A glutamate on a loop of peptide-methionine (R)-S-oxide reductase, from Hymenobacteraceae, is the landmark of this site: the starting nanobody meets it through both its side chain and its backbone. All structures and binding effects described here are computed, with nothing measured.

Target sequence: MVRNQKIDPTERQQEEGLYTCSRCGEALFEASKKFEVGSGFPSFWEQVGENVQHQPLDTYGRHRIQLLCHQCKQHLGHLFQDGRTPISVRYCINADAIKLQPE

Starting nanobody: QVQLVESGGGLVQAGDSLRLSCAASGRKFSYYAMGWFRQALGKEREFVAVISRNGDRTYYTDSVKGRFTISRDNAKNTVYLQMNSLKPEDTAVYYCARLKGLSSDPSNLVSRADYWGQGTQVTVSS

The predicted pose of the binder on its target:
């Protein structure tokens, strides 16, 4: 599948619900903001409020942004540049760091 | 788009109780922390009470601890402020707000509000 199409935020999304922190249950991502990147890591283009803390990480000769649950500080994944999203980044999340609460 | 509508304000005597309600429109009420704030005449808007999205954490400004209780009913999209033992210094316009998240340092809670209600006047006469 070719994954170079831009996300259209006005289109109705197929998935509903809330992804929560697997450790503490904080609201992190709406399921409707998930998109497929072909990597096996759940990816999102928007967080709920400011519940995902961004931690710059300047190691191994590159600049990365680590993502943490604001409430319990669990490591969630990393933020990457991605021109497919409306905000030009994607939240690349470890699947075991989140749980889906269906609506 | 979220709309917040406060109700329950009024004129009461010192020592009385009031219960404020804030009805939220729109989806995803249960995703967000909520707060009550107040603004007395000639003063800056200040934090009164905040509650986490599922109600398991609450914080209060010192002057209302033990007298005010914040609660929420996510099935009704409503947040409440029970105000007991009211004092003249509680006189203010009370505002409901949705918060982008709770903070370990609540001193910046006004700036974390992204939607505000219109306010409801509470007046406590001595």

Numbering runs sequentially along each chain, without an antibody scheme. That glutamate is target E50, and it forms salt bridges with K100 and R112 in the binder's CDR3. In CDR1, K28, Y31 and Y32 cover a patch made of target L18, E30 and V48. In CDR2, R53 lies along target G25, E26 and A27, while R57 hydrogen-bonds to target Q71.

## Mutant 1: position 112

R to G at position 112 leaves predicted affinity about where it was. The arginine's salt bridge to target E50 disappears, and glycine makes no lasting contact in its place. The bridge seems dispensable, perhaps because binder K100 already pairs with the same carboxylate. The starting design remains the running best.

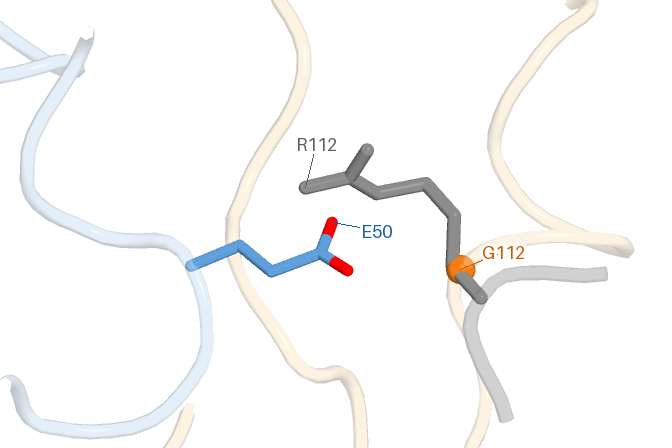
R to G at position 112 beside target E50, with the old side chain in gray, the new residue in orange and the target in blue. These views use one predicted model apiece and draw its polar contacts as dashes; some don't hold up in repeat predictions, and the text doesn't count them.

## Mutant 2: position 28

With K to V at position 28, predicted affinity falls. The lysine rests against target E30 and forms a salt bridge with it, although it also sits near the like charge of target K33. Valine avoids that repulsion and touches target E30 and V48, but it loses the bridge, and the nanobody docks differently. The new nonpolar contact apparently cannot repay what lysine provides.

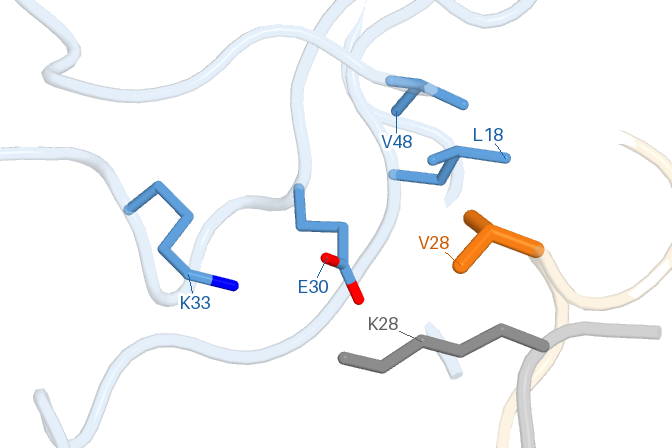
K to V at position 28, with target L18, E30, K33 and V48.

## Mutant 3: position 28

K to R at position 28 comes out far behind in the prediction. Arginine keeps the charge that pairs with target E30, yet the complex can no longer be modelled reliably. Its broader guanidinium group may fit poorly between target E30 and K33, but the contacts do not explain so large a loss.

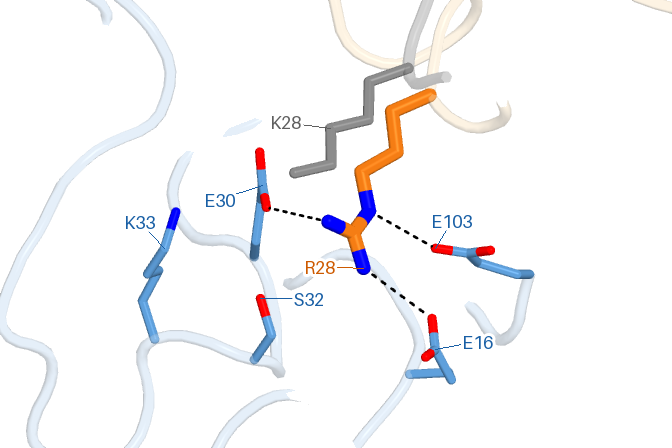
K to R at position 28, near target E30, S32 and K33.

## Mutant 4: position 53

R to L at position 53 is predicted to impair binding severely. The arginine hydrogen-bonds to the backbone of target G25, pairs with E26 and lies against A27. A leucine side chain can make neither polar interaction, which may be why this mutant has no dependable placement on the target.

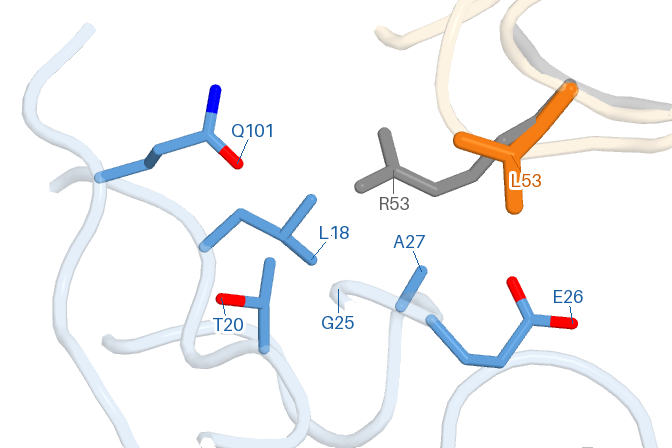
R to L at position 53, overlaid on the earlier pose, with target G25, E26 and A27.

## Mutant 5: positions 31 and 32

Combining Y to W at position 31 with Y to L at position 32 makes the modelled interaction much weaker. Binder Y31 sits against target L18 and E30 and hydrogen-bonds to E103, while binder Y32 covers target V48. The edits put a bulkier ring without a hydroxyl at one position and remove the ring at the other. The docking becomes uncertain, and either edit could be responsible.

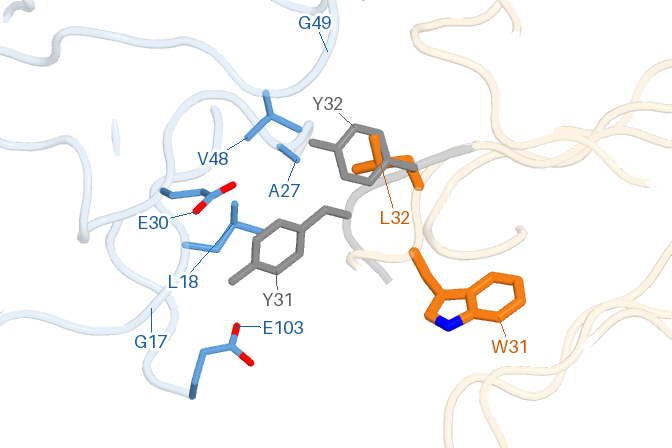
Y to W at position 31 and Y to L at position 32, overlaid on the earlier pose, with target L18, E30, V48 and E103.

## Mutant 6: positions 53 and 106

With R to W at position 53 and P to E at position 106, predicted affinity rises. Tryptophan gives up the salt bridge to target E26 but keeps the A27 contact and the hydrogen bond to the G25 backbone. Its ring also spreads over target L18, T20 and Q101, all on strands. Nearby, binder Y31 gains a hydrogen bond to the backbone of target G17.

An indole offers both a broad surface and an NH donor, a combination that leucine lacks. Position 106 in CDR3 has no persistent target contact before or after, so the contacts point toward the tryptophan, though the two edits are not tested separately. Both are carried into the new running best.

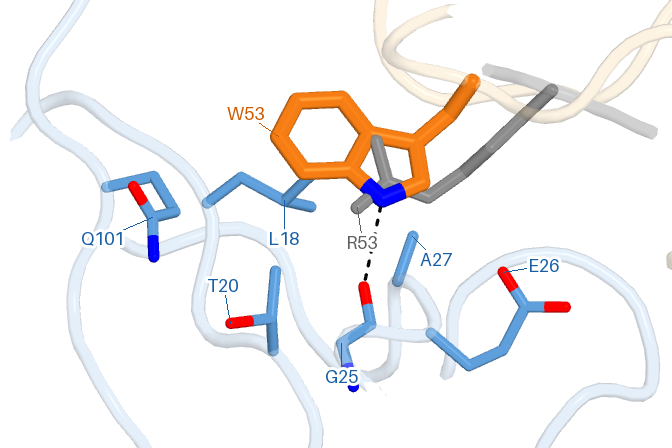
R to W at position 53, among target L18, T20, G25, E26, A27 and Q101.

## Mutant 7: positions 27 and 31

R to F at position 27, together with Y to L at position 31, sends predicted affinity sharply down. Binder R27 has no regular partner on the target, whereas Y31 now hydrogen-bonds to target G17 and E103 and leans on L18 and E30. Leucine's side chain cannot supply those bonds. That is the likelier cause, but with paired edits and no trustworthy model of the complex it remains an inference.

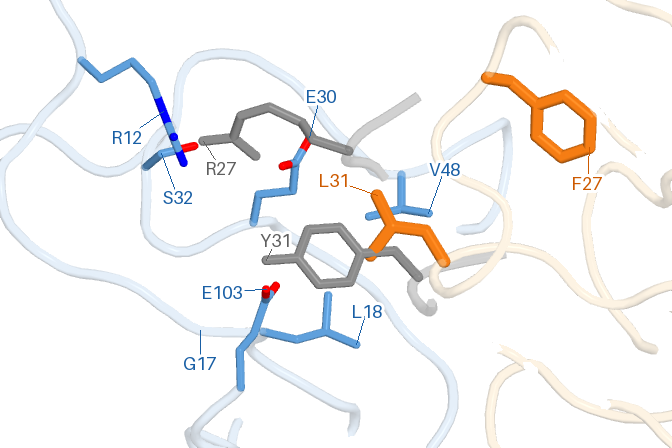
R to F at position 27 and Y to L at position 31, with target G17, L18, E30 and E103.

## Mutant 8: position 53

W to D at position 53 greatly weakens the modelled interaction, and no clear binding mode emerges. Aspartate is too small to cover target L18, T20, A27 and Q101, and its carboxylate cannot donate a hydrogen bond to the G25 backbone. It also brings negative charge toward target E26, which probably adds to the cost.

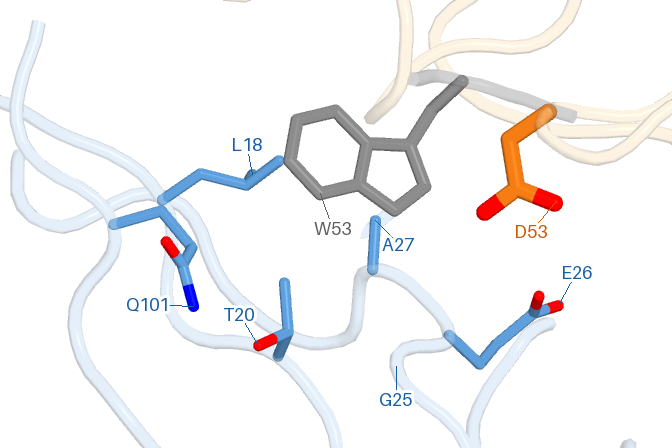
W to D at position 53, with target L18, T20, G25, E26, A27 and Q101.

## Mutant 9: positions 101 and 102

The pairing of G to Q at position 101 and L to N at position 102 finishes far behind the running best in the prediction. The original residues only graze the target, the glycine at N51 and the leucine at E26, N51, H70 and Q71. Such light contacts do not explain why the mutant cannot be placed with confidence. A change in the shape of CDR3 is one possibility.

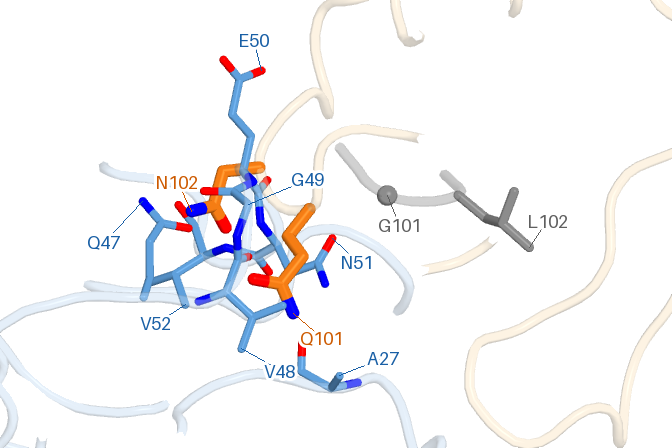
G to Q at position 101 and L to N at position 102, overlaid on the earlier pose, with target V48, G49, E50 and N51.

## Mutant 10: position 31

Y to I at position 31 is predicted to impair binding. Isoleucine still meets target L18 and E30 and even reaches V48, but the hydrogen bonds to G17 and E103 are gone. Binder R57 also stops packing against target Q71. This single edit suggests that nonpolar contact alone is no substitute for tyrosine's ring and hydroxyl.

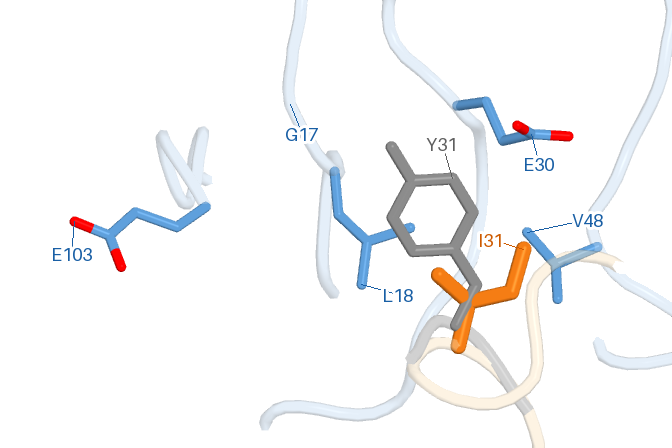
Y to I at position 31, with target G17, L18, E30, V48 and E103.

## Mutant 11: positions 32 and 102

When Y to T at position 32 accompanies L to K at position 102, predicted affinity falls steeply. Threonine removes the ring that covers target V48, and lysine puts a charge where leucine skims target E26, N51, H70 and Q71. Pairing with E26 might seem plausible, but the resulting complex is too uncertain to show it, and the loss cannot be assigned to either edit.

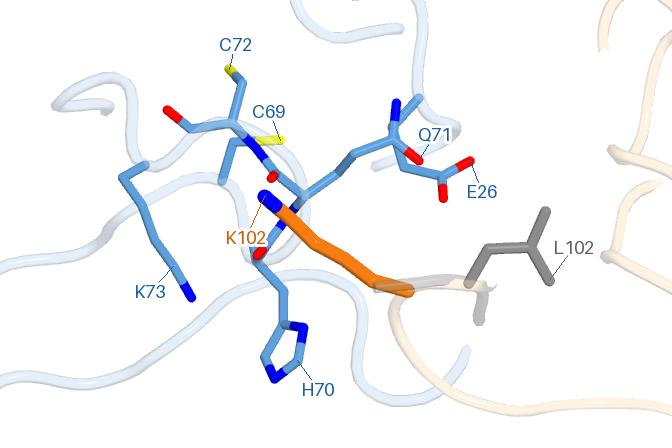
L to K at position 102, overlaid on the earlier pose, near target E26, H70, Q71 and K73.

## Mutant 12: position 101

G to R at position 101 comes out ahead in the prediction. Where glycine only brushes target N51, arginine lies against E50 and H70 and hydrogen-bonds to H70. The long side chain appears to fill unused space between these loop residues. Its charge should also suit the acidic surroundings, although it makes no salt bridge. The edit joins W53 and E106 in the running best.

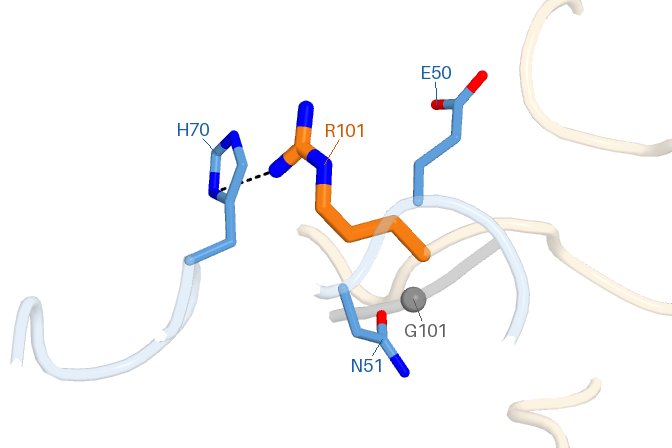
G to R at position 101, with target E50, N51 and H70.

## Mutant 13: position 100

After K to Y at position 100, the modelled interaction gets far weaker. The lysine runs alongside target E50, bridges to its carboxylate and shares a backbone-to-backbone hydrogen bond with it. Tyrosine could in principle keep the backbone bond, yet the nanobody finds no convincing position. This suggests that lysine's charge, its slender shape or both matter here.

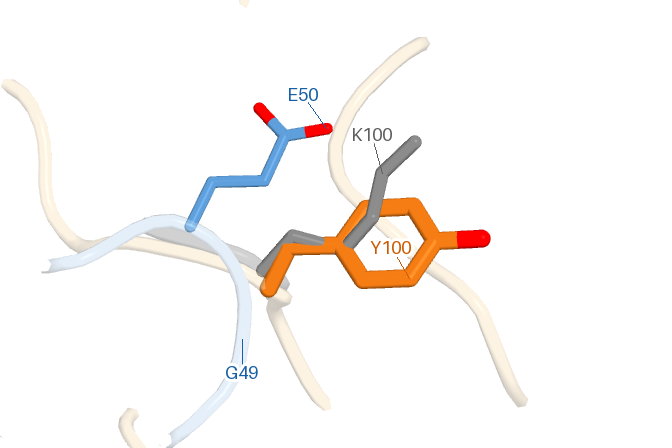
K to Y at position 100, beside target G49 and E50.

## Mutant 14: position 32

Y to V at position 32 lowers predicted affinity. Tyrosine rests on target V48, which the shorter valine hardly reaches, and binder K28 loses its packing against target E30 as well. Hydrophobic character seems insufficient without reach, and the ring may also help to position the rest of CDR1.

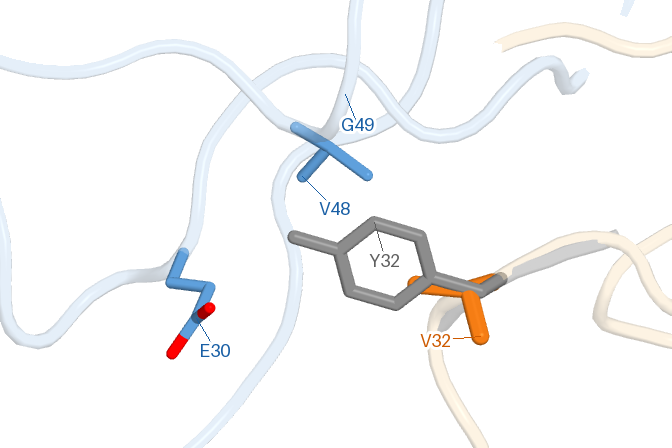
Y to V at position 32, with target E30, V48 and G49.

## Mutant 15: positions 100 and 101

K to H at position 100 plus R to L at position 101 is predicted to impair binding heavily, leaving the docking unresolved. Histidine is shorter than lysine and mostly neutral, so it is a poor salt-bridge partner for target E50. Leucine cannot reproduce a side-chain hydrogen bond to target H70. Both losses may contribute, in unknown shares.

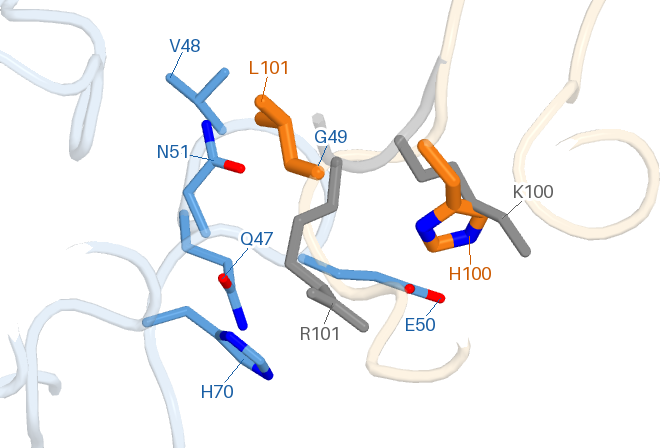
K to H at position 100 and R to L at position 101, overlaid on the earlier pose, with target G49, E50, N51 and H70.

## Mutant 16: position 27

R to Q at position 27 comes out about level in the prediction. Neither side chain holds a contact with the target, so the charge here appears to matter little. The edit is not carried forward.

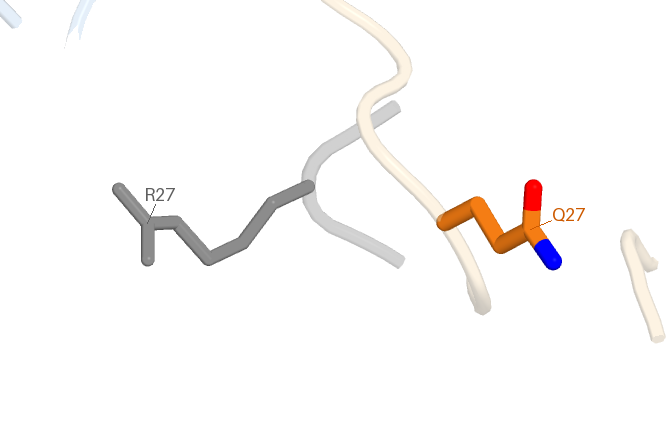
R to Q at position 27, with the old binder overlaid on the new pose and no target residue close enough to draw.

## The final design and what the target wants

The best design overall is mutant 12, which carries R to W at position 53, G to R at position 101 and P to E at position 106. It comes out far ahead of the start in the prediction, although confidence in its modelled interface is only moderate.

Final nanobody: QVQLVESGGGLVQAGDSLRLSCAASGRKFSYYAMGWFRQALGKEREFVAVISWNGDRTYYTDSVKGRFTISRDNAKNTVYLQMNSLKPEDTAVYYCARLKRLSSDESNLVSRADYWGQGTQVTVSS

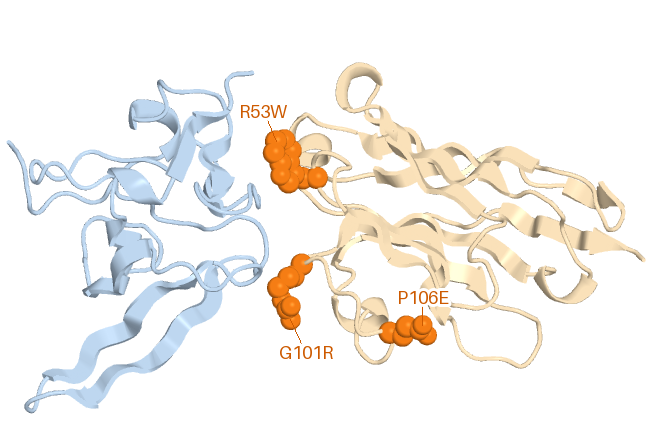
The whole final complex, with the target in pale blue, the binder in pale orange and the side chains that differ from the start as orange spheres.

The predictions favor aromatic rings over the target's nonpolar patches and long basic side chains beside its glutamates. Binder position 53 does best with a broad ring that also donates a hydrogen bond, covering target L18, T20, A27 and Q101 while holding the G25 backbone. Position 31 favors tyrosine, which in the final model bonds to the backbone of target G17 and lies against L18, E30 and E103. Position 32 favors a ring long enough to reach target V48.

Around target E50, the preferred arrangement is lysine at binder position 100 for the salt bridge and arginine at 101 extending to target H70. Lysine is also favored at position 28, although it ends up packed against target E30 without the initial bridge. Binder R57, which is never edited, finishes paired with target E26 and hydrogen-bonded to Q71.

The predictions argue against leucine or aspartate at binder position 53, aliphatic replacements for either CDR1 tyrosine, and an aromatic residue at 100. Even the conservative change to arginine is costly at 28. By contrast, the arginines at 27 and 112 can each be replaced, by glutamine and glycine respectively, with little predicted effect, so positive charge seems to help only where its position and shape fit the target.